# Reading a nanobody interface on a glycosyltransferase surface

The surface in question is a patch of strand and loop, with part of a helix at its rim. Greasy side chains lie at its centre, acidic ones sit around them, and exposed backbone offers hydrogen bonds. The target is a family 2 glycosyltransferase from Bacillota, possibly one domain of a longer protein, and the binder is a nanobody. Everything here, structures and rankings alike, comes from computer models; no effect has been checked at the bench.

Target sequence: MITSIVVLTYNELDKTKQCIDSLYKHTKRDDYELIIVDNGSSDGTKAYIQSLSDVIFIDNEKNQGFAKGCNQGLNVATGADVLFLNNDTVLTPNWLEPLRKALHETDQVAW

Starting nanobody sequence: QVQLQQSGGGLVQAGGSLRLSCAASGRPRYLIVMGWFRQAPGKEREFVGGIIRRQGSITYADSVRGRFTISRDDAKATVYLQMNSLKPEDTAVYYCATSNSFKSFDDEEDYKIWGQGTQVTVSS

Computed backbone of the complex, before any changes:
């Protein structure tokens, strides 16, 4: 089972580096696919993303807004679930398991 | 490392149909886009059509819209180009191409991995 993790970026390279480093450090690589939607960065963020191995990169020329960027990531996601991760997040050990459990229980909650 | 293996193609009479296949091997899970390009003798390579994986868009060059259809089989990691109502002008070497990044459908510089090409010849 794969979780699709979608990160929107627009500048703020240092925050994005910190976020992605913590993701790689604290998340088993086989548990997720990483989708990065860059919304027209000009601060070296695109070059950084291009240097990453095994990521999906949606390379927008201009900022198309939060909702459209999220939809772009969602439309290419293949995971059993999708998590939107802010680029200013610093992840901690074992962060993903509780969230995946909550998402699956939500799928089971029918009215 | 991902490789693209093309199949299909060959000789067909005008008005006929062919289906081209493009199968990805290796670790294709990071491939987001598949594009089809063609190059006729003495001409530049041109975009034919493309598809983004999953719920993504499909687009076609104007010259083939309505005659060509792109489809996929995710279990086989394969994309197809169904070519109907073929014309002598469709004679070309057809290439599939893919990338882990998406910027545009029709710029060949945006594609990182290319298939070997397959000849399509349409006789009048």
């Amino acid at each position: 089972m794969i979780t699709s993790i979608v990160v929107l970026t627009y500048n703020e390279l240092d925050k994005t580096k910190q976020c992605i480093d913590s993701l790689y450090k604290h998340t088993k690589r086989d548990d997720y696919e990483l989708i990065i939607v860059d919304n027209g960065s000009s601060d070296g963020t695109k070059a950084y993303i291009q240097s990453l191995s095994d990521v999906i990169f949606i390379d927008n020329e201009k900022n198309q807004g939060f909702a459209k960027g999220c939809n772009q990531g969602l439309n290419v996601a293949t995971g059993a679930d999708v998590l939107f991760l802010n680029n200013d997040t610093v992840l901690t050990p074992n962060w993903l398991e509780p969230l995946r459990k909550a998402l699956h229980e939500t799928d089971q909650v029918a009215w | 490392q991902v490789q693209l293996q093309q199949s299909g193609g060959g000789l067909v009479q005008a008005g006929g149909s062919l289906r081209l296949s493009c199968a990805a091997s290796g670790r294709p899970r990071y491939l987001i886009v598949m594009g089809w390009f063609r190059q006729a003798p003495g001409k530049e390579r041109e975009f034919v059509g493309g598809i983004i994986r999953r719920q993504g868009s499909i687009t076609y060059a104007d010259s083939v819209r309505g005659r060509f259809t792109i489809s996929r089989d995710d279990a086989k990691a394969t994309v197809y180009l169904q070519m109907n109502s073929l014309k002598p002008e469709d004679t070309a070497v057809y290439y599939c191409a893919t990338s882990n990044s998406f910027k545009s459908f029709d710029d060949e510089e945006d594609y990182k991995i290319w298939g070997q090409g397959t000849q399509v010849t349409v006789s009048s």

Numbering runs sequentially along each chain. In the modelled starting complex, the binder's CDR1 places Tyr30 against the target's Asp54 and Val55, and Ile32 against Ile56. In CDR2, Arg53 forms a salt bridge with the target's Glu33, hydrogen-bonds to the backbone of Val76 and rests on Thr78, while Arg54 reaches the backbone of Ala77. In CDR3, the backbones of Asn100 and Phe102 pair with the target strand at Phe57 and Asp59, Ser101 lies on Phe57, and Lys103 lies on Asp59. This design is the first reference; each variant is compared with the reference of its moment.

## Tyr30Trp + Arg54Asn + Gly56Thr + Phe102Pro

Q: Tyr30 touches the target's Asp54 and Val55, Arg54 hydrogen-bonds to the backbone of Ala77, Gly56 grazes Asn75, and Phe102 pairs backbone to backbone with Phe57 and Asp59. What happens when all four change?

A: The variant ranks far lower, and the reference stays as it is. The model finds no dependable placement, so there are no new contacts to read. One possible reason is Pro102: proline has no backbone N–H to offer, at a position that relies on backbone pairing. The four mutations are not separated, however.

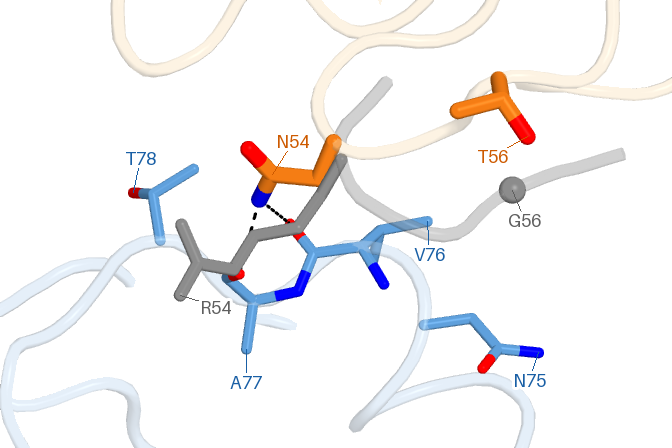
Close-up of Arg54Asn and Gly56Thr near the target's Asn75, Val76, Ala77 and Thr78, with the old side chains gray, the new ones orange and the target's residues blue. Only one of the repeated predictions is pictured each time, with dashes for its possible hydrogen bonds; the text goes by what most predictions agree on, which may be fewer bonds.

## Arg53His + Asn100Leu

Q: Arg53 holds the target's Glu33 in a salt bridge and also reaches Val76 and Thr78. The side chain of Asn100 hydrogen-bonds to the backbone of Val55, while its own backbone pairs with Phe57. How does a variant with His53 and Leu100 fare?

A: It ranks far lower than the reference, which is kept. Again the modelled complex is too uncertain to show contacts. Leucine's side chain cannot hydrogen-bond, which may contribute, but the effect of His53 cannot be told apart from it.

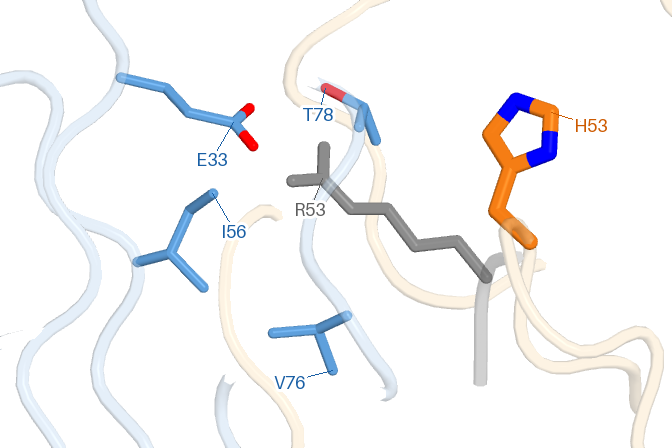
Close-up of Arg53His near the target's Glu33, Ile56, Val76 and Thr78.

## Arg29Val + Tyr30Arg + Ile52Val + Lys103Leu

Q: Arg29 brushes several target residues, among them Ile2, Asp30, Glu33 and Ile56. Tyr30 lies on Asp54 and Val55, Ile52 grazes Val76, and Lys103 sits on Asp59. Does this redistribution of charge help?

A: Far lower is where this variant ranks, so the reference does not change. No trustworthy arrangement emerges from the model. Leu103 gives up a positive charge beside the target's acidic Asp59, a plausible cost, though any of the four mutations could be involved.

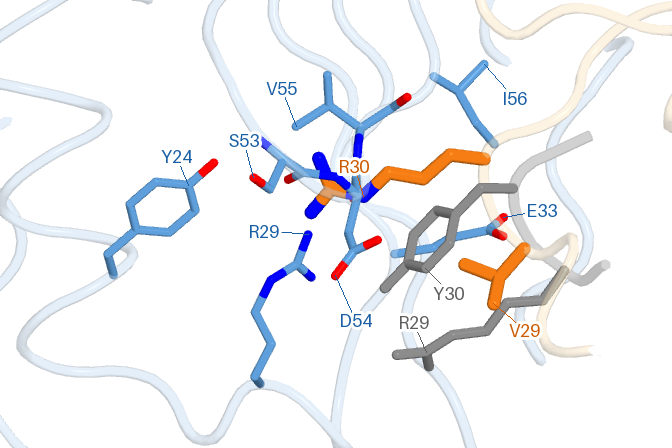
Close-up of Tyr30Arg and Arg29Val, laid onto the earlier design's pose, near the target's Glu33, Asp54, Val55 and Ile56.

## Tyr30Trp + Ser101Thr

Q: Tyr30 lies against the target's Asp54 and Val55, and Ser101 against Phe57. What does a larger aromatic at 30, together with a slightly larger residue at 101, do?

A: This variant ranks higher and becomes the reference, carrying both mutations forward. Trp30 still rests on Asp54 but no longer shows contact with Val55, and Thr101 stays on Phe57. Threonine's extra methyl group may suit the aromatic Phe57, though the two mutations are not tested apart.

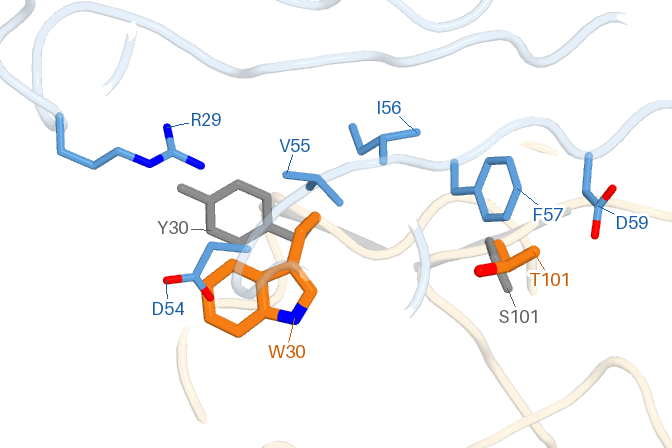
Close-up of Tyr30Trp and Ser101Thr near the target's Asp54, Val55, Phe57 and Asp59.

## Arg54Gly + Gln55Ala

Q: In the new reference, the side chain of Arg54 hydrogen-bonds to the backbones of the target's Leu74 and Ala77 and lies on Val76, while Gln55 only grazes Asn75. What if both side chains are cut back?

A: The variant ranks higher, and Gly54 and Ala55 join the reference. Gly54 merely skims the target from Asn75 to Thr78, but Ala55 now pairs backbone to backbone with Asn75. Nearby, Ile52 gains contact with Val76, while Arg53 gains Ile56 and loses Thr78. The smaller residues may let the two backbones meet, an inference that covers the pair rather than either mutation alone.

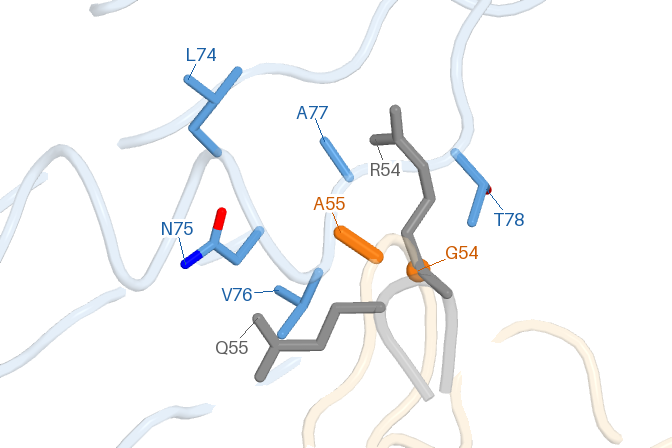
Close-up of Arg54Gly and Gln55Ala near the target's Leu74, Asn75, Val76, Ala77 and Thr78.

## Ile32Leu + Ala55Asn + Gly56Tyr + Lys103Gln

Q: Ile32 now touches the target's Ile56, Ile58 and Val76, Ala55 pairs with the backbone of Asn75, Gly56 grazes Asn75, and Lys103 lies on Asp59. Can these four positions take new side chains together?

A: This combination ranks far lower, leaving the reference in place. Leu32 keeps Ile56 and Val76 but not Ile58, Asn55 keeps its backbone pairing, Gln103 stays on Asp59, and Tyr56 finds no lasting partner. Arg29 gains a salt bridge with the target's Asp30, yet Trp30 loses a hydrogen bond to Asp54 and Arg53 loses its contacts with Val76. Gln103 also lacks lysine's charge beside Asp59, which may matter, but the blame cannot be divided.

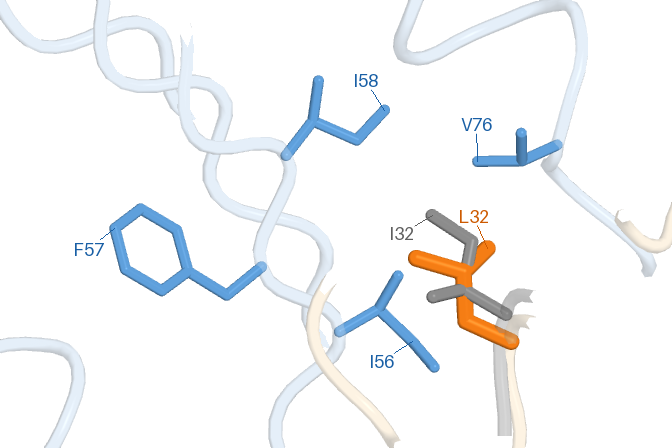
Close-up of Ile32Leu near the target's Ile56, Phe57, Ile58 and Val76.

## Gly54Ser + Ala55Gly + Asn100Phe + Phe102Leu

Q: Gly54 skims the target's Asn75 to Thr78 and Ala55 pairs with Asn75. Asn100 and Phe102 line up with the target strand, and the side chain of Asn100 also bonds to the backbone of Val55. What follows from changing two residues in each loop?

A: Against the reference, which remains, the variant ranks far lower. The predicted placement is too unsure to list contacts. Phe100 cannot supply the side-chain hydrogen bond that Asn100 makes, one likely weakness among four untested alone.

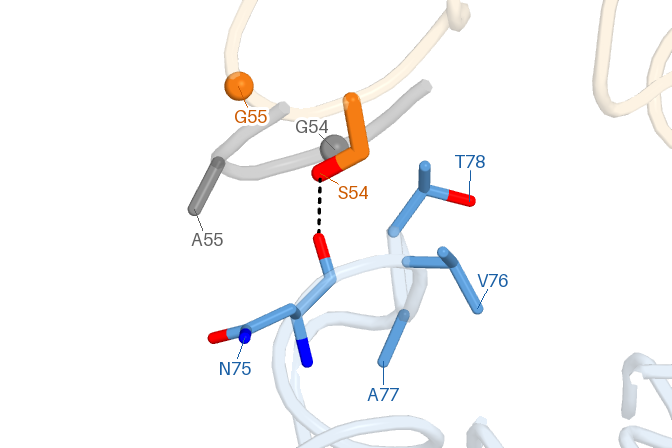
Close-up of Gly54Ser and Ala55Gly near the target's Asn75, Val76, Ala77 and Thr78.

## Arg29Glu + Gly54Asp

Q: Arg29 grazes the target's Ile56, and Gly54 skims Asn75 to Thr78. How does the design respond to an acid at each position?

A: It ranks far lower, and neither mutation is kept. Asp54 does settle on Asn75, but Glu29 comes near the target's Glu33, where like charges probably repel. Trp30 loses its hydrogen bond to Asp54, and Arg53 loses its packing on Ile56 and Val76. Which mutation weighs more is unresolved.

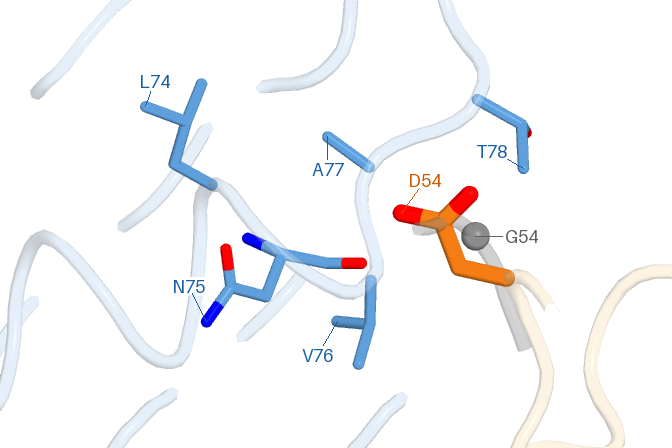
Close-up of Gly54Asp near the target's Leu74, Asn75, Val76, Ala77 and Thr78.

## Arg53Pro + Thr101Ile

Q: Arg53 bridges to the target's Glu33, packs on Ile56 and Val76, and hydrogen-bonds to Thr78 and to the backbone of Val76. Thr101 lies on Phe57. What changes with proline at 53 and isoleucine at 101?

A: The variant ranks far lower, so the reference holds. Ile101 remains on Phe57, while Pro53 only brushes Asn75 and Val76. Proline has no charge to offer Glu33, which probably accounts for part of the drop, although Ile101 is not tested separately here.

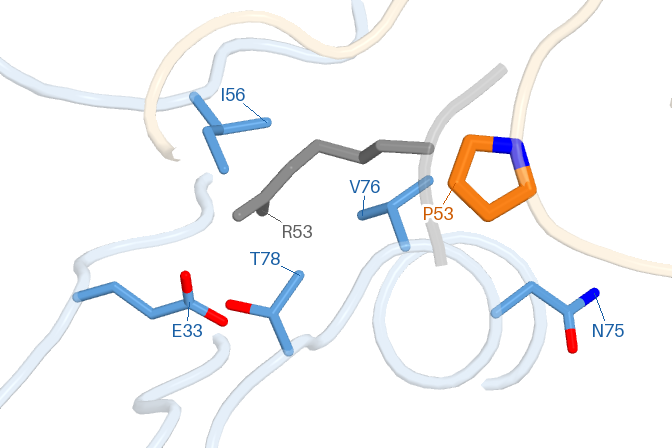
Close-up of Arg53Pro near the target's Glu33, Ile56, Asn75, Val76 and Thr78.

## Gly54Ser + Phe102Trp

Q: Gly54 makes only light contact with the target, and Phe102 pairs backbone to backbone with Phe57 and Asp59. Is there room for serine and a larger aromatic?

A: Far lower again, and the reference is unchanged. Yet Ser54 packs on the target's Val76, and Trp102 keeps the strand pairing while adding contact with Ile58. Ile52 loses Val76, and Arg53 loses its hydrogen bond to Thr78. These modest losses do not clearly explain so large a fall.

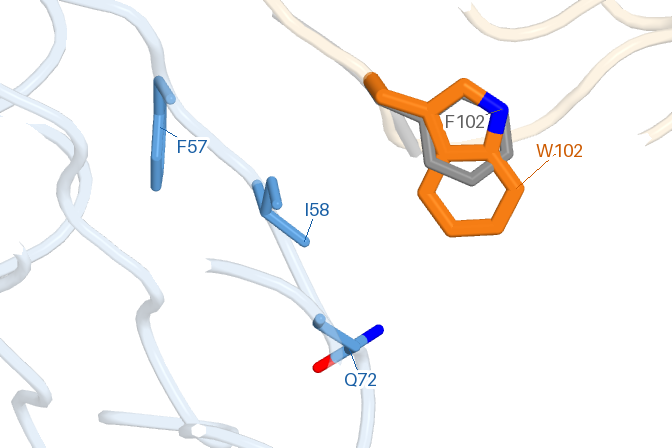
Close-up of Phe102Trp near the target's Phe57, Ile58 and Gln72.

## Ile32Val + Ile52Tyr + Arg53Leu + Gly54Phe

Q: Ile32 sits on the target's Ile56, Ile58 and Val76, and Ile52 on Val76. Arg53 bridges to Glu33, and Gly54 skims the loop beside it. What does a mostly greasy replacement set achieve?

A: The variant ranks far lower than the reference, which carries on. The model offers no reliable complex. Leu53 cannot answer the negative charge of Glu33, a reasonable suspect, but three other mutations accompany it.

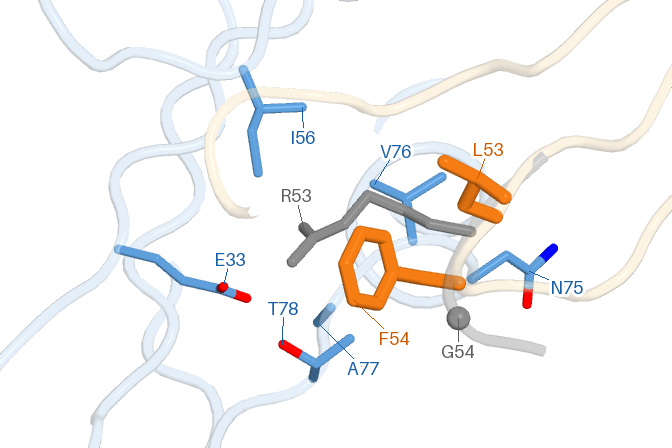
Close-up of Arg53Leu and Gly54Phe, laid onto the earlier design's pose, near the target's Glu33, Ile56, Val76 and Thr78.

## Trp30Leu + Arg53Trp + Phe102Lys + Lys103His

Q: Trp30 packs on and hydrogen-bonds to the target's Asp54. Arg53 bridges to Glu33, Phe102 pairs with the strand, and Lys103 lies on Asp59. How does this four-part variant rank?

A: It ranks far lower, and the reference keeps its residues. With no settled placement, new contacts cannot be described. Trp53 has no charge for Glu33, which may hurt; the result says little about Leu30 by itself.

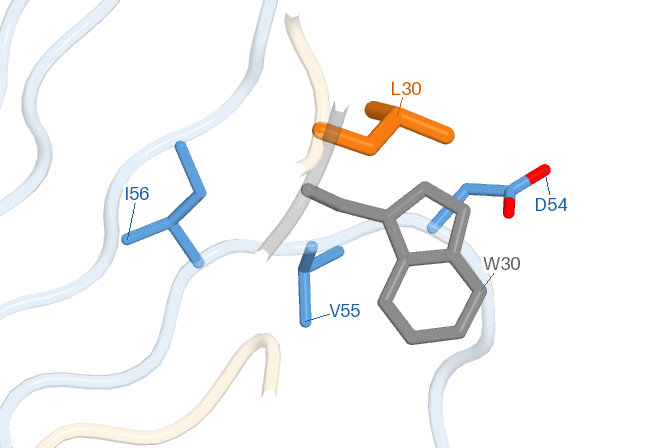
Close-up of Trp30Leu near the target's Asp54, Val55 and Ile56.

## Gly54Ile + Lys103His

Q: Gly54 lies lightly along the target's Asn75 to Thr78, and Lys103 rests on Asp59. What if the first becomes bulky and the second becomes histidine?

A: The ranking is far lower, and the reference stands. Once more the model cannot place the binder with any certainty. Isoleucine may be too bulky where glycine runs close to the target, but His103 could share the responsibility.

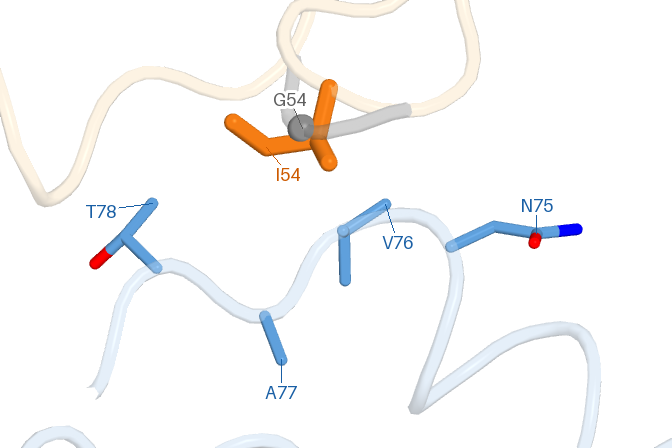
Close-up of Gly54Ile near the target's Asn75, Val76, Ala77 and Thr78.

## Trp30Leu + Leu31Ile + Ile32Leu + Thr101Ile

Q: Trp30 packs on and hydrogen-bonds to the target's Asp54, Leu31 has no lasting contact, Ile32 covers Ile56, Ile58 and Val76, and Thr101 lies on Phe57. Where does this reshuffling of mostly nonpolar side chains lead?

A: The variant ranks higher, and all four mutations enter the reference. Leu30 stays on Asp54 without the hydrogen bond, Leu32 keeps Ile56 and Val76, and Ile101 keeps Phe57. Arg53 regains packing on Thr78 but loses its hydrogen bond there, and Ile52 loses Val76. Ile101 offers Phe57 a fully nonpolar partner, which may help, though the gain belongs to the set.

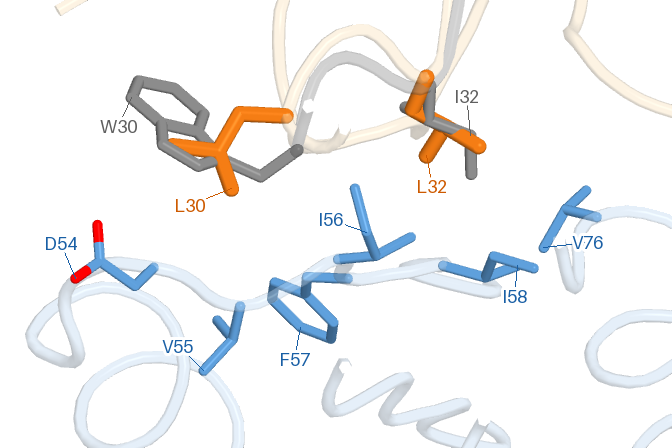
Close-up of Ile32Leu and Trp30Leu near the target's Asp54, Ile56, Ile58 and Val76.

## Met34Thr + Arg53Pro + Lys103Arg + Lys112Ala

Q: Met34 and Lys112 have no lasting target contact. Arg53 bridges to Glu33 and packs on Ile56, Val76 and Thr78, while Lys103 lies on Asp59. What comes of changing all four?

A: This one ranks far lower, and the reference is retained. Arg103 gains a salt bridge with the target's Asp59 and a hydrogen bond to Gln50, but Pro53 only brushes Asn75 and Val76, and the whole binder shifts. The lost charge opposite Glu33 probably outweighs the gain at 103, as far as a mixed variant can show.

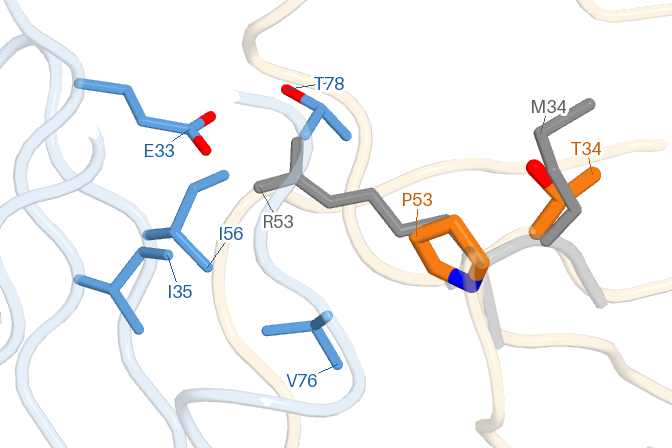
Close-up of Arg53Pro and Met34Thr near the target's Glu33, Ile35, Ile56, Val76 and Thr78.

## Arg27Asn + Leu30Ala + Arg53Lys + Asn100Arg

Q: Arg27 forms a salt bridge with the target's Asp54, and Leu30 packs on the same residue. Arg53 bridges to Glu33, and Asn100 bonds to the strand. Does keeping a positive charge at 53 preserve the ranking?

A: No, the variant ranks far lower and is set aside. Lys53 does keep Glu33 and Thr78, but it loses Ile56 and Val76. Asn27 retains only a hydrogen bond to Asp54, and Ala30 touches nothing steadily. Arg100 gains hydrogen bonds to the backbones of Gln50 and Leu52. Exchanging a salt bridge for a neutral contact at 27 may be costly, but the mutations are entangled.

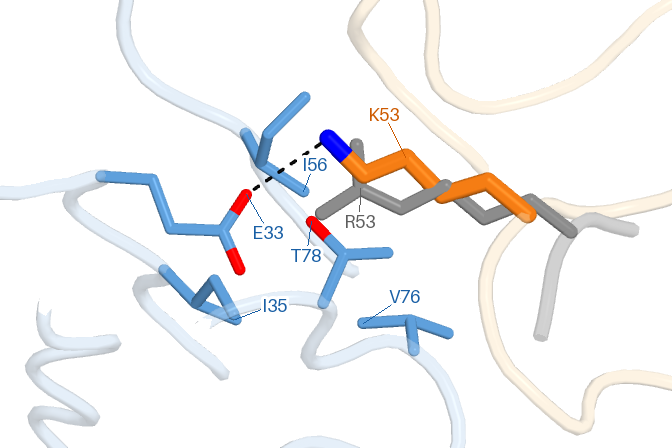
Close-up of Arg53Lys near the target's Glu33, Ile35, Ile56, Val76 and Thr78.

## Arg53Tyr + Gly54Asn

Q: Arg53 combines its Glu33 salt bridge with packing on Ile56, Val76 and Thr78, while Gly54 grazes Asn75. Can Tyr53 and Asn54 take over?

A: The variant ranks far lower, and the reference remains. Asn54 hydrogen-bonds to the backbone of the target's Val76 and packs on Thr78, but Tyr53 has no steady contact and Ala55 loses its pairing with Asn75. Tyrosine's lack of positive charge is a likely handicap, with Asn54's share unknown.

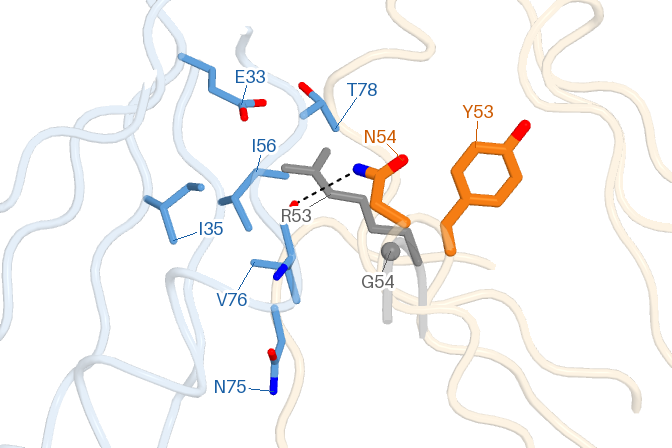
Close-up of Arg53Tyr and Gly54Asn near the target's Glu33, Ile56, Asn75, Val76 and Thr78.

## The best design and what this target wants

The last reference is the overall best, and it ranks far higher than the starting design. It carries Tyr30Leu, Leu31Ile, Ile32Leu, Arg54Gly, Gln55Ala and Ser101Ile.

Final nanobody sequence: QVQLQQSGGGLVQAGGSLRLSCAASGRPRLILVMGWFRQAPGKEREFVGGIIRGAGSITYADSVRGRFTISRDDAKATVYLQMNSLKPEDTAVYYCATSNIFKSFDDEEDYKIWGQGTQVTVSS

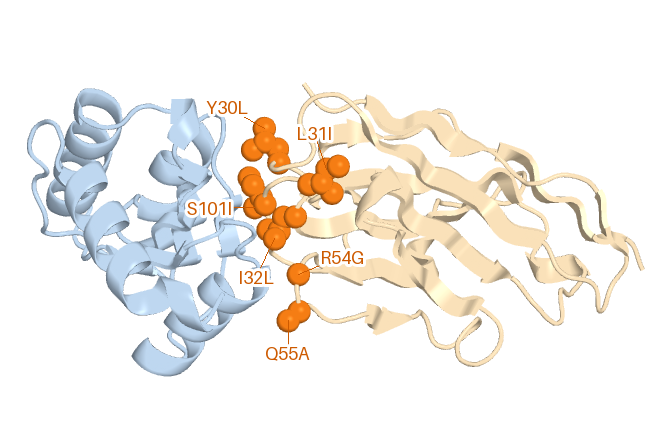
The whole final complex, with the target pale blue, the binder pale orange and the side chains that differ from the start shown as orange spheres.

The predictions favor arginine at binder position 53, where one side chain meets the target's Glu33, Ile56, Val76 and Thr78. Every replacement tried there falls, even charge-keeping lysine, though always alongside other mutations. Next to it, they favor a small pair, Gly54 and Ala55, with Ala55's backbone pairing with Asn75. Larger or polar side chains at 54 appear only in variants that rank lower, sometimes despite new contacts.

In CDR1, a nonpolar residue at 32 suits the target's Ile56 and Val76, and leucine at 30 can lie on Asp54 while Arg27 supplies the charge. Leu32 appears in both a falling and a rising variant, so its own effect is unsettled. In CDR3, Asn100 and Phe102 are best left alone, since their backbones pair with the target strand and no substitute improves the ranking. Isoleucine at 101 suits Phe57, and lysine at 103 suits acidic Asp59.

What the predictions advise against is an uncharged residue opposite Glu33, an acid at 29, and proline at 102. The last two rest on single mixed variants and are only cautions. A new contact is also no guarantee of a better predicted ranking.